# Shaping a nanobody against a DUF2442 domain protein

Our target is a DUF2442 domain-containing protein from Actinomycetota, and the sequence here may be just one domain of it.

The target: MEMQHVYLPDSWVLAVETDATRVCFVLEAVLTPEHPRYYSPPKSGEQYAYARMRWCLRGEVHWNDGPNLDRPATDATGGVDFGNIYAWFEESGVDHIEGEWGAVTVRNALHSVEYLDPPR

The starting nanobody: QVQLQESGGGLVQAGGSLRLSCAASRSDIRFYVMNWYRQPPGMQRELVATIAPIATTIYADSVKGRFTISRDRARNTVYLQMNSLKPEDTGVYYCNARGAFPPYADENNYWGQGTQVTVSS

Co-folded model of the target and the binder:
Amino acid sequence: MEMQHVYLPDSWVLAVETDATRVCFVLEAVLTPEHPRYYSPPKSGEQYAYARMRWCLRGEVHWNDGPNLDRPATDATGGVDFGNIYAWFEESGVDHIEGEWGAVTVRNALHSVEYLDPPR
Amino acid sequence: QVQLQESGGGLVQAGGSLRLSCAASRSDIRFYVMNWYRQPPGMQRELVATIAPIATTIYADSVKGRFTISRDRARNTVYLQMNSLKPEDTGVYYCNARGAFPPYADENNYWGQGTQVTVSS
Repeated sequence: MEMQHVYLPDSWVLAVETDATRVCFVLEAVLTPEHPRYYSPPKSGEQYAYARMRWCLRGEVHWNDGPNLDRPATDATGGVDFGNIYAWFEESGVDHIEGEWGAVTVRNALHSVEYLDPPR
Repeated sequence: QVQLQESGGGLVQAGGSLRLSCAASRSDIRFYVMNWYRQPPGMQRELVATIAPIATTIYADSVKGRFTISRDRARNTVYLQMNSLKPEDTGVYYCNARGAFPPYADENNYWGQGTQVTVSS
């Protein structure tokens, strides 16, 4: 499973793209060493290995809260994010995903990951 | 490792109410998806209610509108308020803490000892 080696608690949600049949998270994803795209972080600067990706769940989408996308955070370079994912769990064929941006479910989800940068 | 202790079970007449408590120690419950399960006599354990770290609550259809899951972060405790109890609600009720992400859910799956709820007609 492609998301198995992504450390979601410290990954940044750069965008949420959603309609009735999908929700996609554009992520600055923190990789664990087991990830196929992992690289040794530089000694100074970044603490983690990262990959930009679009993680999509396609199925029957329902928002229990949000999406709360009106007030993004902005870093010192003008970059925008919507915080992190705080939980992802499955119950009875439903994926439940929550974060500062809201709480969403996807029934019978098909998952996909598209990498947005070439491998390093 | 989380340790979980249920309390608040007992004997109650149909139509009555009980509030179950699940006190957690050794870890903060904000890092877990917290569940109540029940095991009716002679049956398999079944999910009753779920509360996730931020906002999500989930209820079994059989208890929806009658049961409410909640938490008190200061007391590191999860509650199950059970109203309009029916004899079918009889069983051992278990508190469960599960990791909030699939890679860690199986390794971080903790159960309490259970508390008996008996609803008489």

We number residues sequentially along each chain, without an antibody numbering scheme. Every structure and every effect on binding you will see is a computed prediction, and none has been measured.

Let's begin with the site. One target strand runs from Tyr86 to Glu91, another carries His96 and Glu98, and the N-terminal stretch around Leu8 and Pro9 lies nearby. The nanobody's CDR2 loop reaches both strands, while its CDR3 loop lies along the first and extends toward the N-terminus. Each mutant makes one substitution in the best design so far, which at the outset is the starting nanobody.

## 1. Ile58Lys

The predicted effect of Ile58Lys on affinity is strongly detrimental. Ile58, in CDR2, rests against the target's Phe89 and His96, and with lysine there the model finds no reliable way to dock the nanobody. A branched hydrocarbon suits those rings, and a flexible, charged side chain probably pays too much to be buried between them. We keep isoleucine.

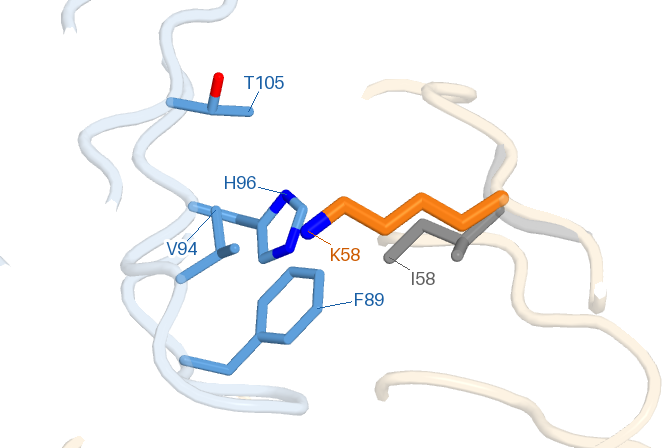
Ile58Lys laid onto the earlier design's pose near the target's Phe89 and His96, with the old side chain in gray, the new one in orange and target residues in blue. The close-ups each come from a single predicted structure, whose polar contacts are dashed; a bond that most other predictions lack is treated as absent in the text.

## 2. Ala100Leu

Ala100Leu seems, in the prediction, to hurt binding. Ala100, in CDR3, touches the target's Ala87 and forms a backbone-to-backbone hydrogen bond with its Trp88. The leucine mutant has no trustworthy pose, so we can only infer the cause: backbones must come close to pair, and a larger side chain may hold them apart. Alanine stays.

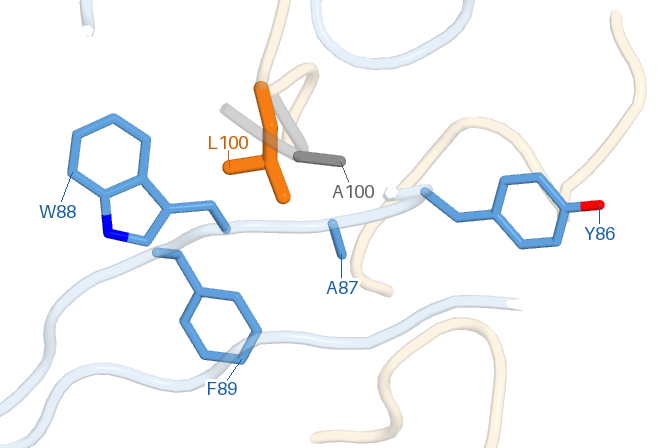
Ala100Leu beside the target's Tyr86, Ala87, Trp88 and Phe89.

## 3. Thr56Arg

With Thr56Arg, the binder is expected to bind much less tightly. Thr56, in CDR2, hydrogen-bonds to the target's Glu98 through both its backbone and its side chain. You might think arginine a natural partner for glutamate, yet the placement of this mutant becomes uncertain. The likely lesson is that a short hydroxyl fits a geometry that a long cation cannot reproduce. We hold on to threonine.

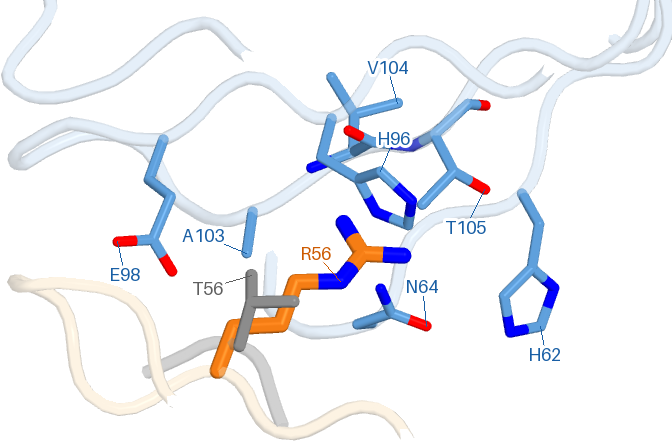
Thr56Arg laid onto the earlier design's pose, near the target's Asn64, His96 and Glu98.

## 4. Pro53Ser

For Pro53Ser, the computed effect on affinity is unfavorable. Pro53, in CDR2, sets its ring against the target's Ala87, whereas the serine mutant yields no convincing complex. Perhaps a small, polar side chain offers too little surface to lean on this strand. Proline remains.

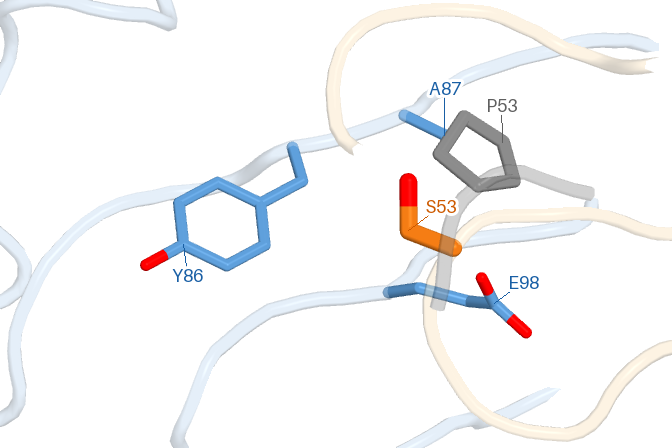
Pro53Ser with the target's Tyr86, Ala87 and Glu98.

## 5. Ala55Glu

Ala55Glu appears to hurt predicted binding badly. The backbone of Ala55, in CDR2, donates a hydrogen bond to the target's Glu98, and after the substitution the model cannot settle on a binding arrangement. We have put a longer, negative side chain right beside a target carboxylate, so repulsion is a plausible cause, perhaps along with crowding. We stay with alanine.

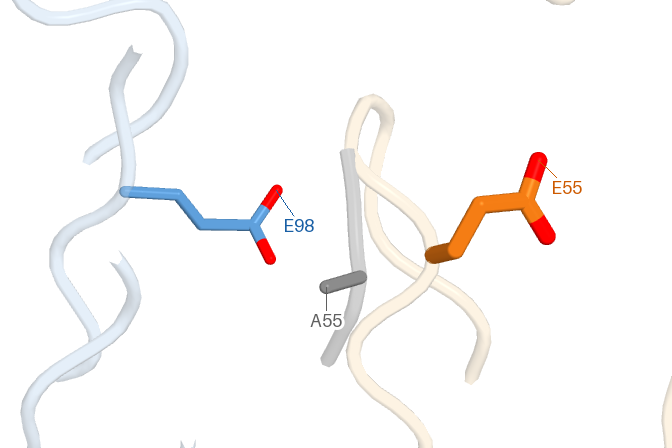
Ala55Glu laid onto the earlier design's pose, next to the target's Glu98.

## 6. Ile54Val

With Ile54Val, we expect tighter binding. Ile54, in CDR2, lies against the target's Tyr86 and Glu98, and its backbone hydrogen-bonds to that glutamate. Valine preserves all of this and also meets the target's Gly99. It is still branched and nonpolar but one carbon smaller, which may let the loop sit closer to the strand. This mutant becomes the best design so far.

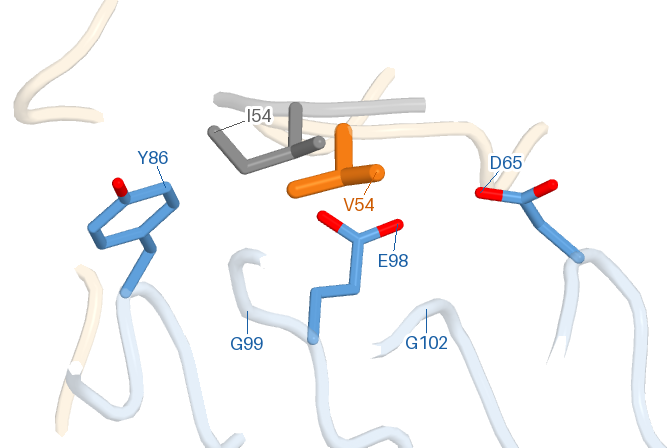
Ile54Val among the target's Tyr86, Glu98 and Gly99.

## 7. Pro103Asn

The modelled effect of Pro103Asn on affinity is beneficial. Pro103, in CDR3, only grazes the target's Gln4, and asparagine brushes Met3 and Gln4 just as lightly. Such faint contacts don't explain the gain, although removing a proline could give the loop useful freedom. We carry Asn103 forward.

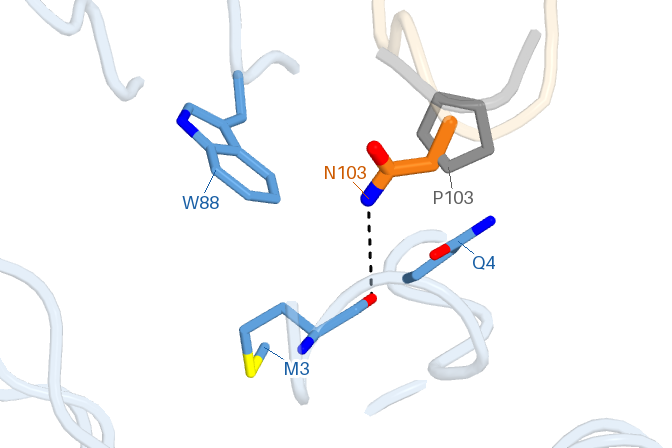
Pro103Asn near the target's Met3, Gln4 and Trp88.

## 8. Pro53Tyr

Pro53Tyr seems not to matter for predicted binding. Where proline touches the target's Ala87, tyrosine leans on its Tyr86 and makes a backbone hydrogen bond to its Glu98. The binder's Arg30 and Phe31 also reach that target tyrosine, and Phe31 meets the target's Pro9, but the binder's Ala52 loses hold of the target's Phe89.

The gains and losses apparently cancel. Taken with the serine mutant, this suggests that the position needs some packing surface, which either ring can supply. With nothing gained overall, we keep proline.

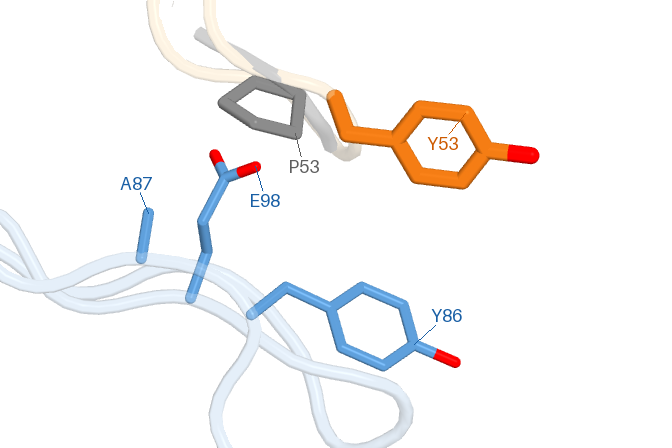
Pro53Tyr alongside the target's Tyr86, Ala87 and Glu98.

## 9. Pro102Lys

With Pro102Lys, the nanobody is predicted to bind more tightly. Pro102, in CDR3, simply rests on the target's Trp88. Lysine lies along both Trp88 and Phe89, pairs its backbone with that of Trp88, and forms salt bridges with the target's Glu90 and Asp95. Elsewhere, the binder's Leu47 and Arg98 engage the target's Glu91, by packing and a salt bridge respectively, and the binder's Asn103 settles against Trp88.

Notice how well the chemistry matches. Lysine has the backbone NH that proline lacks, a hydrocarbon stem for the aromatic rings, and a positive tip for the acids beyond them. Any of these may contribute, and Lys102 joins the best design so far.

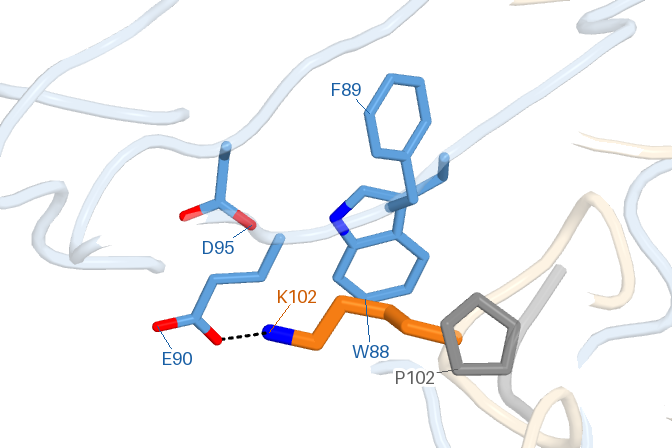
Pro102Lys with the target's Trp88, Phe89, Glu90 and Asp95.

## 10. Phe101Val

The expected effect of Phe101Val on affinity is detrimental. Phe101, in CDR3, spans a hydrophobic patch made of the target's Leu8, Pro9, Ile85, Tyr86 and Ala87. Valine reaches only Leu8 and Ala87, and the neighboring Lys102 loses its salt bridge to the target's Asp95. Being nonpolar is apparently not enough here, since the side chain also has to fill the space. We retain phenylalanine.

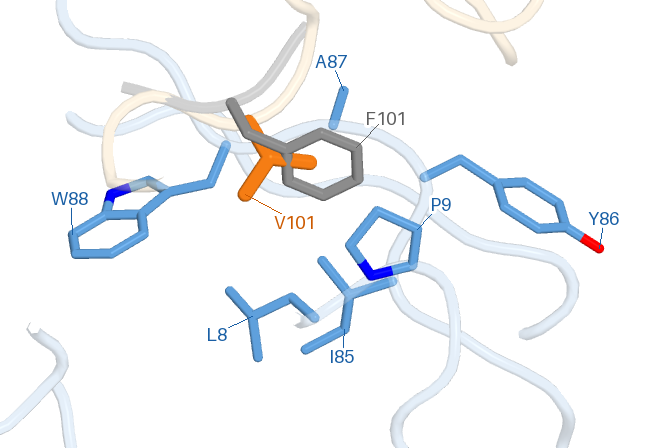
Phe101Val against the target's Leu8, Pro9, Ile85, Tyr86 and Ala87.

## 11. Thr50Met

Thr50Met looks harmful to binding in the model. Thr50, in CDR2, makes only glancing contact with the target's Phe89, while methionine presses against Phe89 and Glu91. The binder's Tyr104 also gains a hydrogen bond to the backbone of the target's Val6.

But look at the neighbors: the binder's Leu47 comes away from the target's Glu91, and its Ile58 from the target's His96. The longer side chain may win its own contacts by displacing more useful ones. Threonine stays.

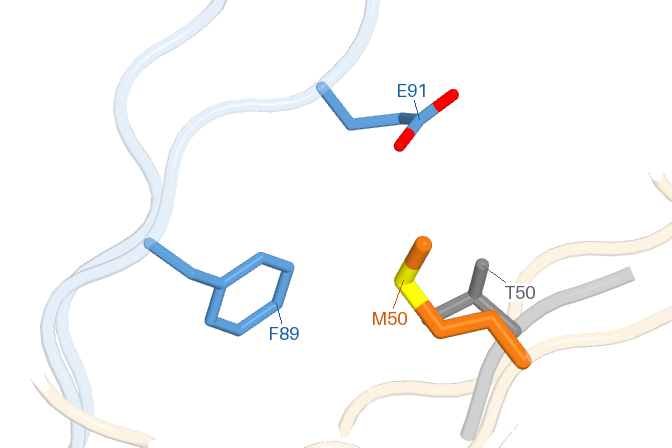
Thr50Met facing the target's Phe89 and Glu91.

## 12. Tyr104Ile

With Tyr104Ile, the computed binding is tighter. Tyr104, in CDR3, contacts the target's Tyr7, and isoleucine keeps that contact while adding Pro9. Over in CDR2, the binder's Thr56 gains a hydrogen bond to the target's Asn64. A compact, branched side chain may nestle between the target's tyrosine and proline better than a broad, flat ring does. Ile104 goes into the best design so far.

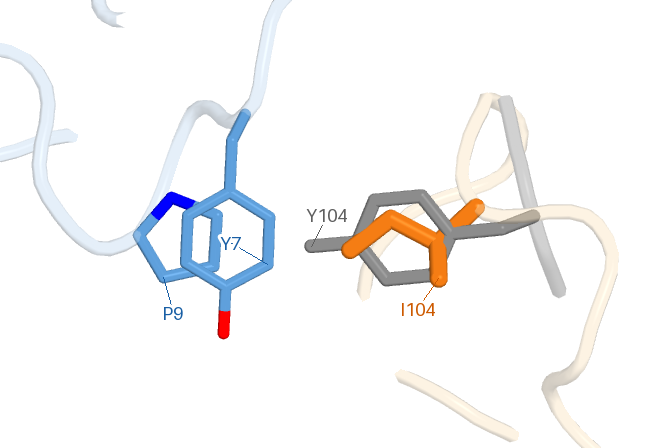
Tyr104Ile beside the target's Tyr7 and Pro9.

## 13. Arg98Val

For Arg98Val, no real effect on affinity is expected. The binder's Arg98, in CDR3, forms a salt bridge with the target's Glu91, and valine makes no lasting contact in its place. The binder's Leu47 also lets go of Glu91, and its Thr56 loses the hydrogen bond to the target's Asn64. One reading is that the salt bridge barely repays the cost of stripping water from its charges. We leave arginine in place.

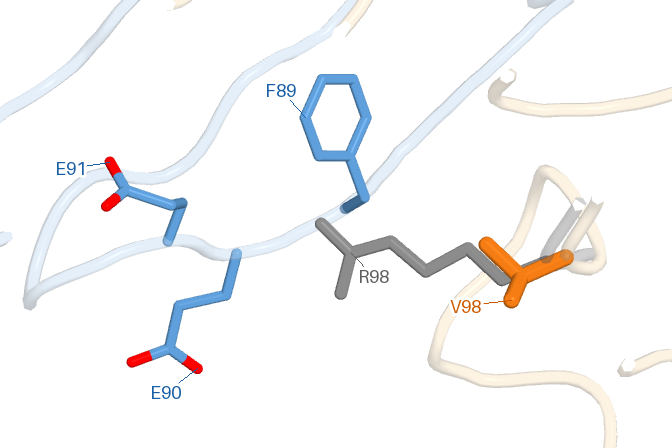
Arg98Val near the target's Phe89, Glu90 and Glu91.

## 14. Arg98Ser

Arg98Ser seems to make little difference to modelled binding. Serine gives up the salt bridge to the target's Glu91 and finds no stable partner, and the binder's Leu47 again parts from that glutamate. Since a polar and a nonpolar replacement fare alike, this position probably contributes little on balance. The design keeps Arg98.

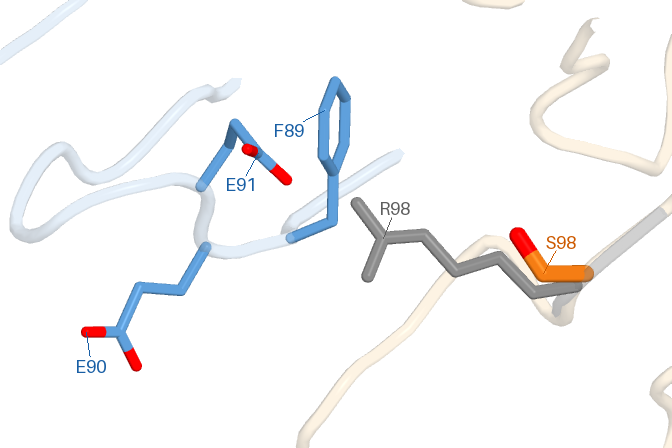
Arg98Ser near the target's Phe89, Glu90 and Glu91.

## 15. Ala55Arg

With Ala55Arg, the binder is expected to bind less tightly. Like alanine, arginine hydrogen-bonds to the target's Glu98 through its backbone. It also reaches the target's Asp65 and Ala103, forming a salt bridge with the aspartate. Next door, however, the binder's Thr56 loses its hydrogen bond to the target's Asn64 and its contact with His96.

Glutamate at this position is also predicted to weaken binding, and more severely. So charge may matter, but a long side chain of either sign seems to disturb this turn. We keep alanine.

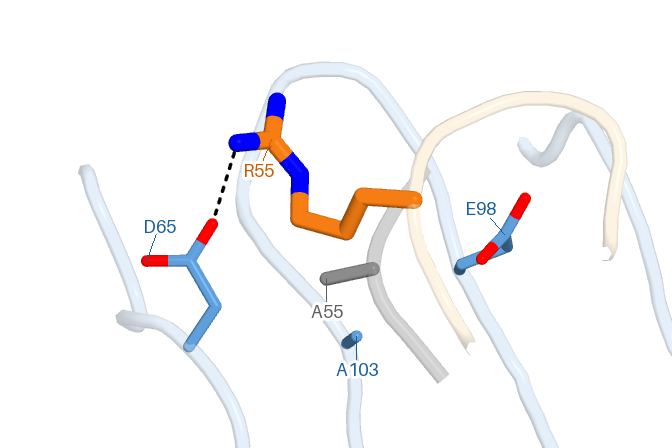
Ala55Arg with the target's Asp65, Glu98 and Ala103.

## The resulting design

The best design overall carries Ile54Val, Pro102Lys, Pro103Asn and Tyr104Ile. It is predicted to bind far better than the starting nanobody, with a confidently modelled interface. In this complex, the binder's Asn103 hydrogen-bonds to the backbone of the target's Met3 and Val6, contacts it did not have when first introduced.

Its sequence: QVQLQESGGGLVQAGGSLRLSCAASRSDIRFYVMNWYRQPPGMQRELVATIAPVATTIYADSVKGRFTISRDRARNTVYLQMNSLKPEDTGVYYCNARGAFKNIADENNYWGQGTQVTVSS

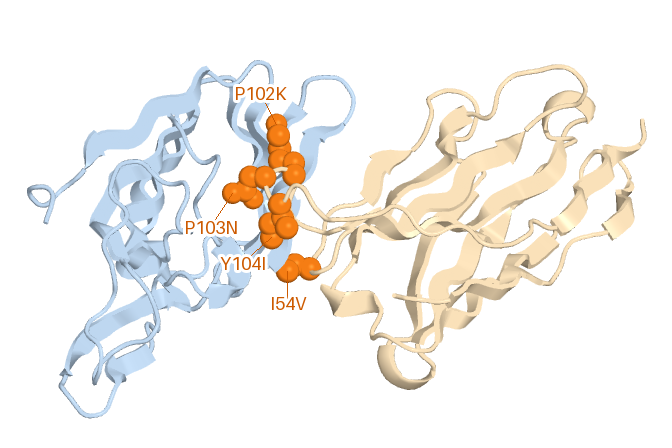
The whole final complex, with the target in pale blue, the binder in pale orange and the side chains that differ from the start as orange spheres.

## What this target wants from a binder

In CDR2, the predictions favor compact residues that present their backbone to the target's Glu98: valine at 54, alanine at 55, and threonine at 56 with its extra hydroxyl. They favor a ring at 53, a modest side chain at 50, and a hydrophobic one at 58, against the target's His96.

In CDR3, they favor a small residue at 100, where the backbones pair, and a large aromatic at 101 to cover the patch around the target's Leu8 and Ile85. Lysine at 102 crosses the target's Trp88 and Phe89 to reach Glu90 and Asp95. Asparagine at 103 and isoleucine at 104 suit the target's N-terminal stretch, while binder position 98 is tolerant.

The predictions argue against long, charged side chains at 55, 56 and 58, added bulk at 50 and 100, and smaller residues at 53 and 101. Above all, they favor a new contact when it leaves the neighboring ones intact.